The starting design is a 63-residue, three-helix minibinder against ribosome hibernation promoting factor.

Target: MSLRISGKQMEIGDAFRTRIEDRINEAVDKYFDGGFSGKVTVEKNASRFDADCTLHIDTGVVLQSAGRAMDPQAAFDEAAEKLEKRLRRYKRRLKSHHRDSDTGLDIAYRVMAPVADEDEEVPEDFAPTVVAESTLSLRQMSVASAVIELDMKDSPVFVFRNSANDQVNIVYRRADGNIGWIDPSSGSMAAE

Starting binder: SDEEDERRFFSLIRIFSEAWRRGRSKRELYRLLDQAMRLAERNPSLSEFIEVVEEAEESVRRR

Backbone model:
Amino acid sequence: MSLRISGKQMEIGDAFRTRIEDRINEAVDKYFDGGFSGKVTVEKNASRFDADCTLHIDTGVVLQSAGRAMDPQAAFDEAAEKLEKRLRRYKRRLKSHHRDSDTGLDIAYRVMAPVADEDEEVPEDFAPTVVAESTLSLRQMSVASAVIELDMKDSPVFVFRNSANDQVNIVYRRADGNIGWIDPSSGSMAAE
Amino acid sequence: SDEEDERRFFSLIRIFSEAWRRGRSKRELYRLLDQAMRLAERNPSLSEFIEVVEEAEESVRRR
């Protein structure tokens, strides 16, 4: 195990460091016997704390999670809970027999993609069509408009092209009832 | 390529959103999310979107 733990705008005390190490090792050991390497960063931002966990499992998989709270331990606990869910999902996928699942899943997906033969189209510029400049055929709009679309649609997720930076963004409904927003070019505005 | 993985990932999320609206089965919805998750897990540029897939899975479970 090789876990690097660091603080930004705060120090990580020995007790907290031990808690982080124990929690991560416990989560990984539930699902894998092999080694891992990783990084945990806890950052103080004014009155809030952000925890970021990244693990590299020796199978080559990278798992990442984040948490935010008014207390650094709570921020880490949220990130750790998400990380464990991803470990569990990854383990389940392995147990479902990669050969059969991959073959069956790929075949079923292709059939669903041509669900468009029922008058529903797979995005044509994604699938083999000439995706000039490798862009998806996504509606361009502001984040505010995308949130309205999410509220109006009977769907927990909405993908769009952000008019402010011309990047693909996603808004989605979180289990806590809030709206999540991911803009990979920003990195800083996935806040709350 | 990473760019192809990104296009596939976003396309899978769009297909999932439409399948949800059309009332497709949980099994079909989970299959779409599994494919999206595989792409997000193997491609670091998509790691930020893993939470999107996990929240979508929770939505399917509660449906």
């Amino acid at each position: 195990m090789s876990l690097r733990i660091s603080g930004k705008q705060m120090e990580i005390g020995d007790a907290f460091r031990t808690r982080i190490e124990d929690r991560i090792n416990e989560a990984v050991d539930k699902y894998f016997d092999g080694g891992f390497s990783g990084k945990v960063t806890v950052e103080k931002n004014a009155s809030r704390f952000d925890a970021d966990c990244t693990l590299h499992i020796d199978t080559g998989v990278v798992l990442q999670s984040a948490g935010r709270a008014m207390d650094p331990q709570a921020a880490f606990d949220e990130a750790a809970e998400k990380l464990e869910k991803r470990l569990r999902r990854y383990k389940r996928r392995l147990k479902s027999h990669h050969r059969d699942s991959d073959t069956g899943l790929d075949i079923a997906y292709r059939v669903m993609a041509p669900v468009a033969d029922e008058d529903e189209e797979v995005p044509e510029d994604f699938a083999p069509t000439v995706v000039a400049e490798s862009t998806l055929s996504l509606r361009q709009m502001s984040v505010a408009s995308a949130v309205i679309e999410l509220d109006m649609k009977d769907s927990p997720v909405f993908v769009f092209r952000n008019s402010a930076n011309d990047q693909v963004n996603i808004v989605y409904r979180r289990a806590d009832g809030n709206i999540g927003w991911i803009d990979p070019s920003s990195g800083s505005m996935a806040a709350e | 390529s990473d760019e192809e993985d990104e296009r596939r990932f976003f396309s899978l999320i769009r297909i999932f959103s439409e399948a949800w609206r059309r009332g497709r089965s949980k099994r079909e919805l989970y299959r779409l999310l599994d494919q999206a998750m595989r792409l997000a897990e193997r491609n670091p540029s998509l790691s930020e979107f893993i939470e999107v897939v996990e929240e979508a899975e929770e939505s399917v479970r509660r449906r």

The binder rests mainly on its first and third helices. F10, I13, F16, F49 and V52 cover a hydrophobic sheet surface formed by target V157, V159, V168, I170, Y172 and I182. At the rim, binder S17 and W20 meet the target's D154–P156 loop, while binder E51 and E55 lie against target R174. All structures and binding effects here come from a prediction model, not from laboratory measurement.

## Variant 1

Predicted binding by the F49A, I50Q, E51Q variant trails that of the running best, still the starting design. No reliable pose emerges. Alanine removes the ring that covered target I170, I182 and P184, and glutamine cannot keep E51's salt bridge to target R174. Either loss could matter.

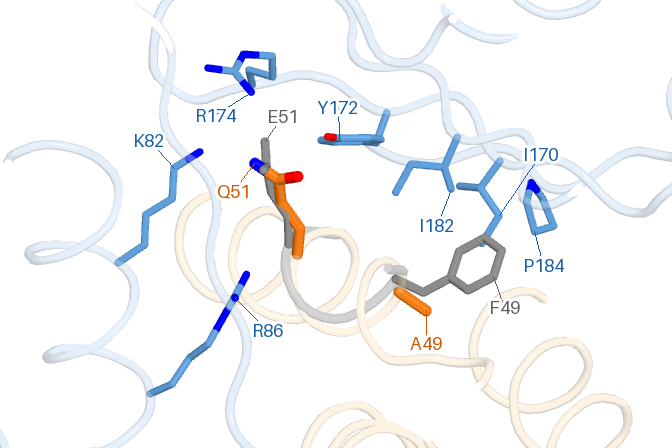
E51Q and F49A overlaid on the earlier pose near target I170, Y172, R174 and I182, with old side chains gray, new ones orange and target residues blue. Dashes in these pictures mark polar contacts in a single prediction; some don't hold up in repeat predictions, and the text doesn't count them.

## Variant 2

R7I, E18M and E55M modify the binder, and its computed affinity falls sharply, leaving its placement uncertain. Only E55 had steady contacts, lying against target Y172 and R174 and hydrogen-bonding to the A175 backbone. Methionine cannot replace that carboxylate, which makes it the main suspect.

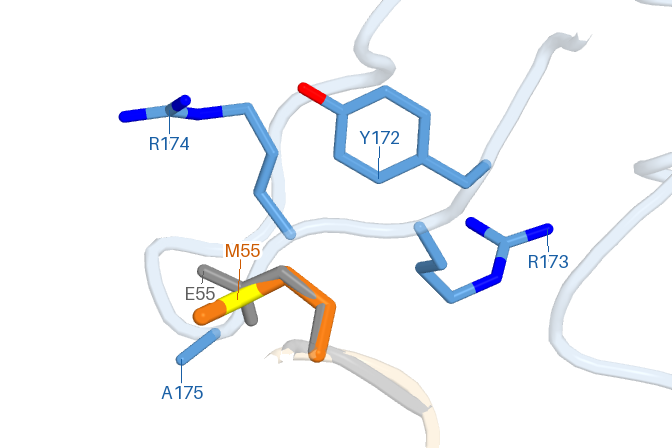
E55M overlaid on the earlier pose beside target Y172, R174 and A175.

## Variant 3

If F16L, R21Q and E55R go ahead, the running best is expected to remain the better binder by far. The model cannot place this variant with confidence. Plausibly, arginine at 55 is repelled by target R174, while leucine covers target P156 and V157 less fully than F16 did.

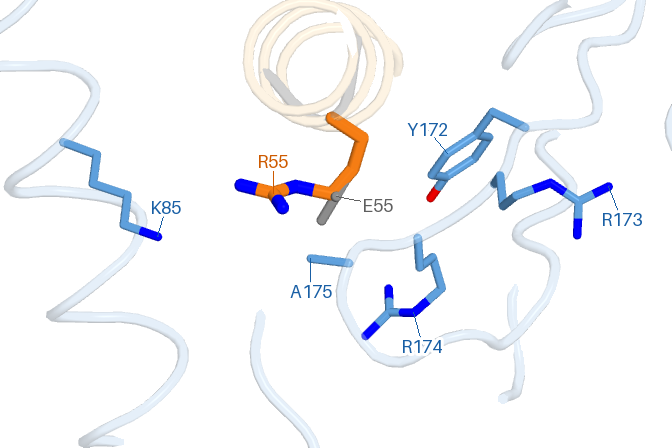
E55R overlaid on the earlier pose near target R173 and R174.

## Variant 4

With I50W and E54W on the binder, modelled affinity drops far below the running best's. Neither original residue touched the target steadily, and no dependable pose results, so the contacts offer no explanation. Two bulky indoles a turn apart may crowd their surroundings.

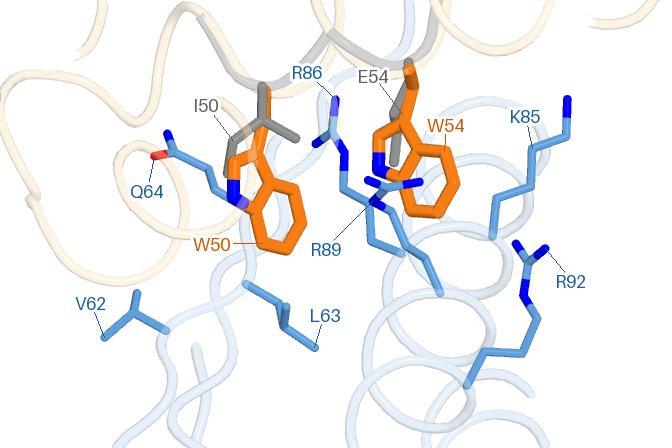
I50W and E54W overlaid on the earlier pose near target L63, K85, R86 and R89.

## Variant 5

Predicted binding by the R7Y, R14M, V52L variant lags far behind the running best, with no settled pose. R14 hydrogen-bonded to the backbone of target S137, which methionine cannot do in the same way. V52 fitted against target I170 and Y172, where leucine may be too long. The effects cannot be separated.

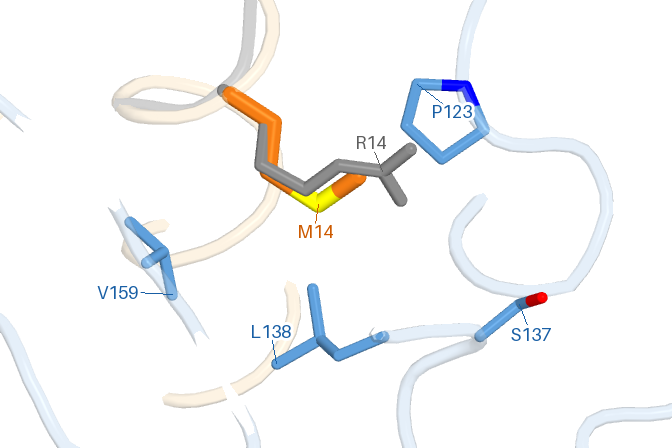
R14M overlaid on the earlier pose beside target S137, L138 and V159.

## Variant 6

The binder takes W20L and E41F, and its expected affinity falls steeply. The new pose is unresolved, but W20 lay on target S155 and P156 and hydrogen-bonded to the D154 backbone. Leucine has neither the broad face nor the donor, a likelier cause than the change at E41, which had no steady partner.

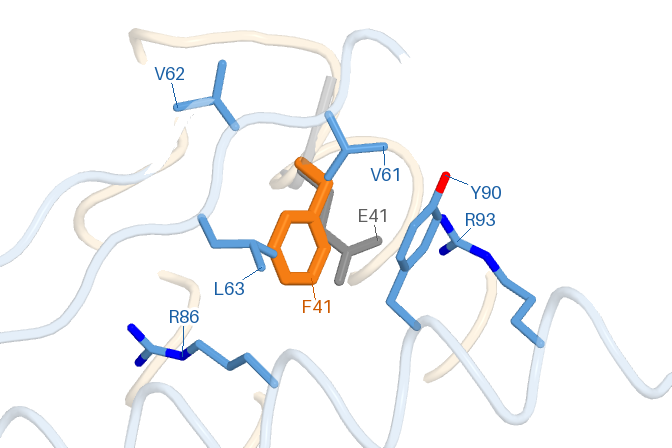
E41F overlaid on the earlier pose near target V62, R86 and Y90.

## Variant 7

If R21P, E51R and E54M are made, the running best stays far ahead in predicted binding. No trustworthy pose is found. Proline may disturb the end of helix 1, where R21 grazed target D154, and E51R turns a partner of target R174 into a like charge.

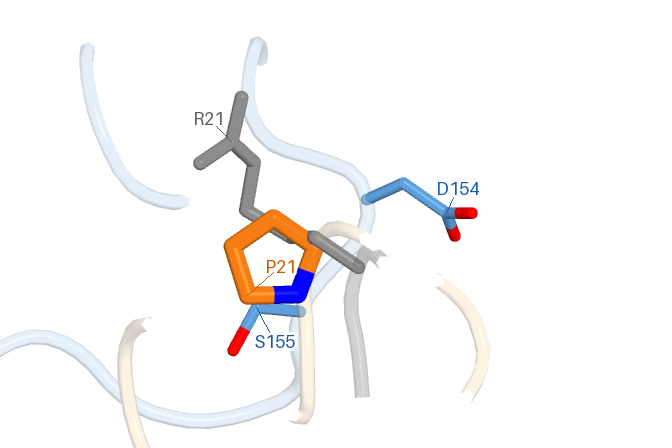
R21P overlaid on the earlier pose beside target D154 and S155.

## Variant 8

With G23M and E57Q, computed affinity increases relative to the running best, and both mutations are carried forward. The pose shifts, yet neither position holds a steady contact before or after, so direct contacts do not explain the gain. Replacing glycine may stiffen the loop after helix 1.

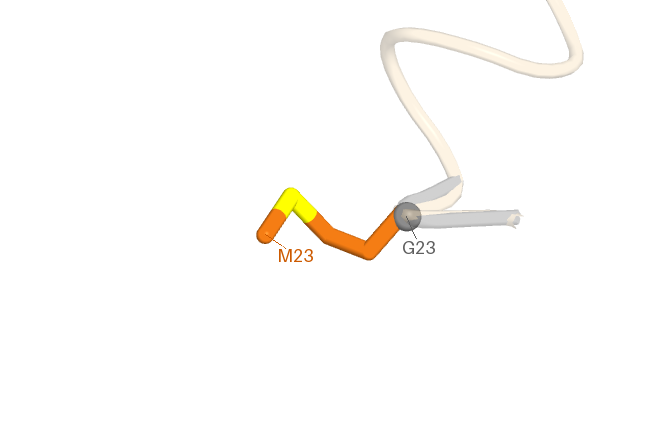
G23M, with the old binder overlaid on the new pose and no target residue near enough to draw.

## Variant 9

Modelled binding by the I15E, R38A, E51P variant trails that of the running best. I15 had come to rest on target F126, a contact that glutamate loses. P51 gives up the salt bridge to target R174 and the hydrogen bond to Y172. The binder shifts, bringing its R7 and R14 against target L136, apparently without making up the difference.

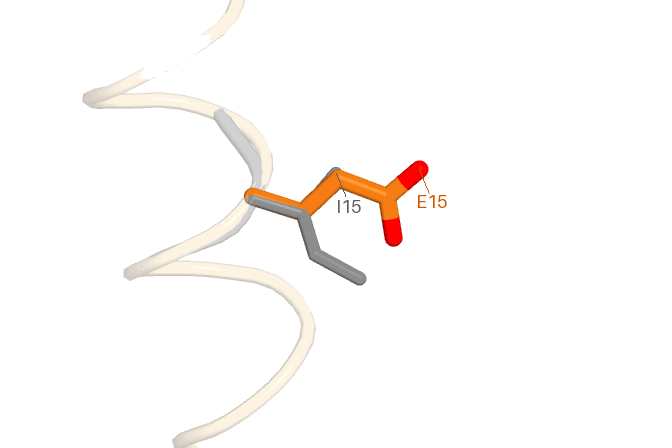
I15E, with the old binder overlaid on the new pose and no target residue within drawing range.

## Variant 10

F10K, R42N and R62M alter the binder, and its predicted affinity plunges, with no credible pose. F10 sat on target V159, V168 and I170, and burying a charged lysine there is probably costly. R42 had no steady contact, and R62 only brushed target A175.

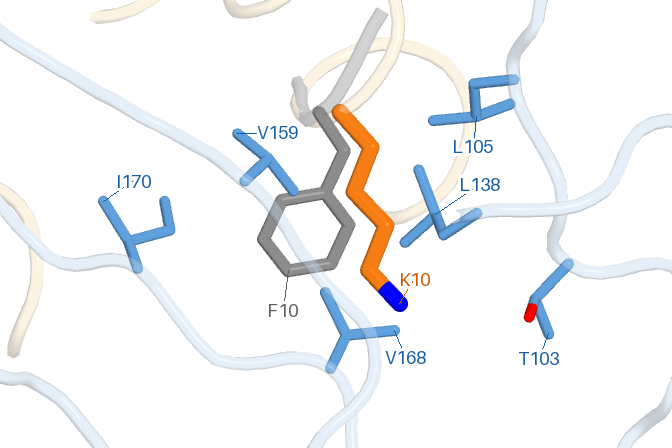
F10K overlaid on the earlier pose among target V159, V168 and I170.

## Variant 11

If R8Y and S59L go ahead, the running best is predicted to be outperformed, so both are kept. Position 8 still has no steady partner. S59 touched target P156, whereas the larger leucine reaches R173 and A175. In the shifted pose, binder E55 gains a salt bridge to target R174, and binder E58 and R62 engage target A175. Helix 3 seems better seated.

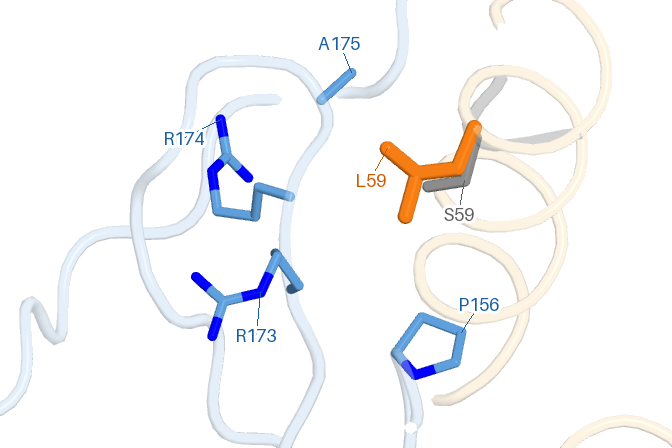
S59L near target P156, R173 and A175, with the old binder overlaid on the new pose.

## Variant 12

With E48P, E51P and E55D, modelled affinity increases, and this variant becomes the running best. P48 stays on target P184. The shorter D55 keeps its hydrogen bond to the target's A175 backbone and now also packs against that residue. However, the pose shifts, both salt bridges to target R174 disappear, and P51 scarcely reaches target Y172. The contacts do not readily explain the gain, but those bridges are evidently dispensable here.

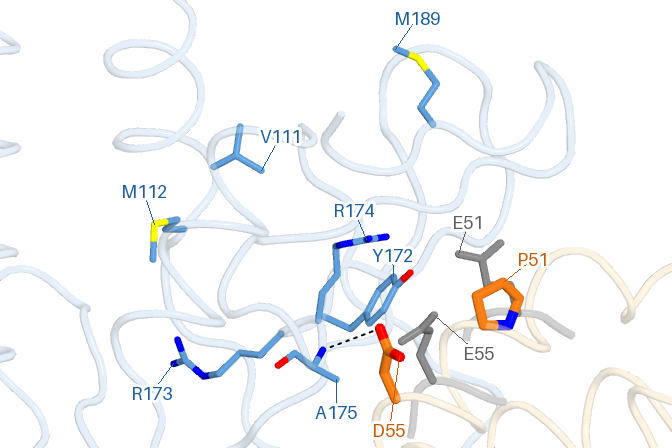
E55D and E51P beside target Y172, R174 and A175.

## Variant 13

Predicted binding by the F10L, I13V, D55W variant falls far short of the running best. L10 retains target V168 but loses V159 and I170, while V13 keeps its partners. W55 reaches target P156 and V157, and its hydrogen bond moves to the R173 backbone. Binder F16 meanwhile leaves target P156. Thinner coverage of the sheet and displacement by the indole are both plausible causes.

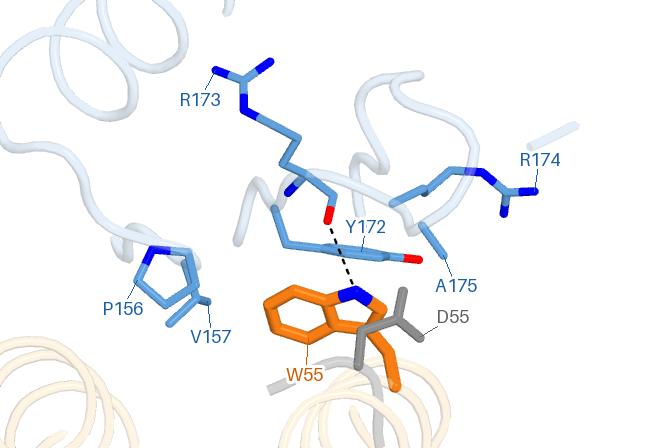
D55W among target P156, V157, Y172 and R173.

## Variant 14

The binder receives S11Q, R14I and S45Y, and its computed affinity rises, so all three carry forward. Q11 leaves target V131 and only skims T135, while I14 holds target V159 but loses L138. Y45 hydrogen-bonds to target Q167 and lies on P184, where serine made no steady contact. That added reach is the likeliest benefit, although no variant isolates it.

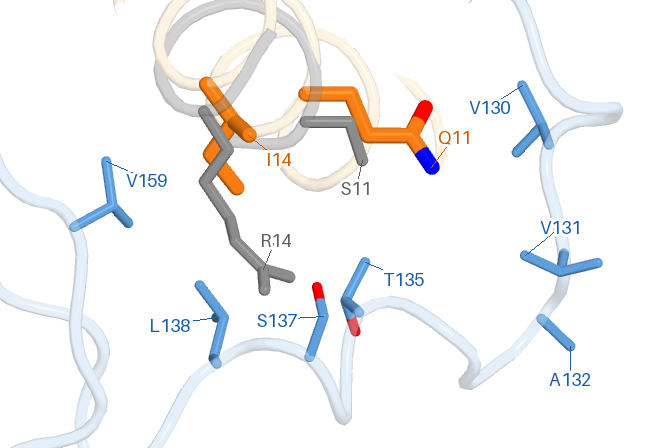
R14I and S11Q near target V131, T135, L138 and V159.

## Variant 15

If Q11S, R21I and L59F are introduced, the running best is roughly matched in predicted binding, and it stays in place. I21 forfeits a salt bridge to target D52. In the shifted pose, F59 adds target R174 and A175 to its contacts, and binder S11 and I15 meet target Y109. The gains and losses may cancel.

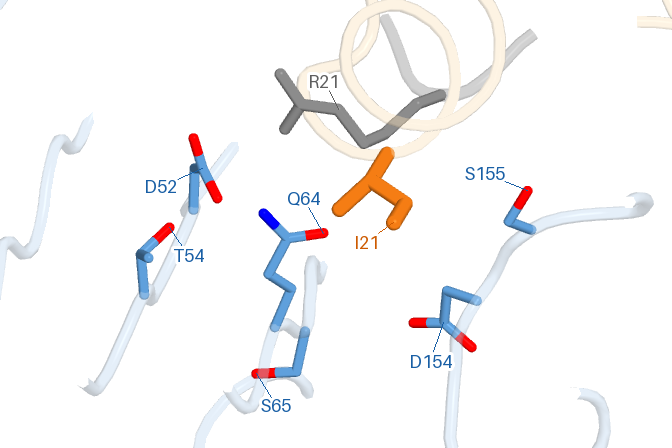
R21I near target D52, Q64 and S155.

## Variant 16

With F16L and P48L, expected affinity decreases relative to the running best. L16 keeps target V157 but loses P156, suggesting that the proline prefers an aromatic face. L48 picks up target P184, but the binder shifts, its F10 leaving target V159 and its M23 leaving target D50 and R68.

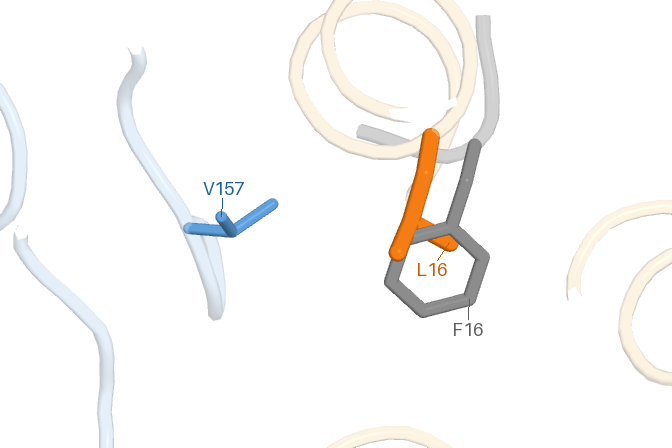
F16L beside target V157, with the old binder overlaid on the new pose.

## The final design

Variant 14 is the overall best, predicted to bind far better than the start and with a confidently modelled interface. It carries R8Y, S11Q, R14I, G23M, S45Y, E48P, E51P, E55D, E57Q and S59L.

Final binder: SDEEDERYFFQLIIIFSEAWRRMRSKRELYRLLDQAMRLAERNPYLSPFIPVVEDAQELVRRR

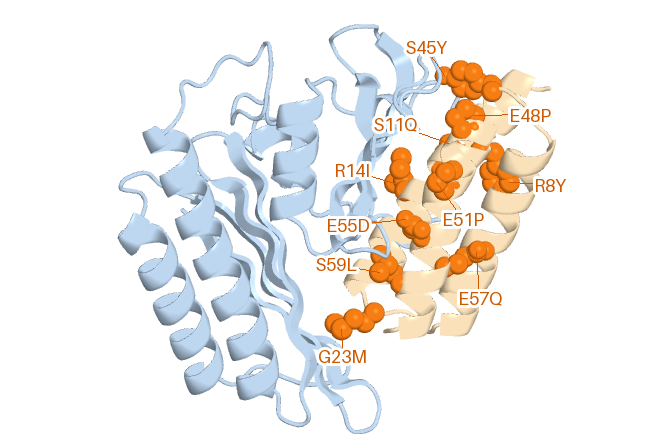
The final complex, with the target pale blue, the binder pale orange and side chains that differ from the start as orange spheres.

The predictions favor a hydrophobic binder face over the target's sheet, with aromatic F10, F16 and F49 and aliphatic I13, I14 and V52. Binder S17 and W20 hold target S155 and P156. Beside target Y172–A175, the preference is for an acidic residue at binder position 55 and a sizeable hydrophobe at 59. At the edges, binder Y45 reaches target Q167 and P184, binder R21 pairs with target D52, and binder M23 lies against target D50, G67 and R68.

Because mutations always came in groups, single-position lessons remain inferences. Still, the predictions argue against shrinking the interface aromatics, putting a charge at binder position 10, placing methionine, arginine or tryptophan at 55, or loading 50 and 54 with tryptophans.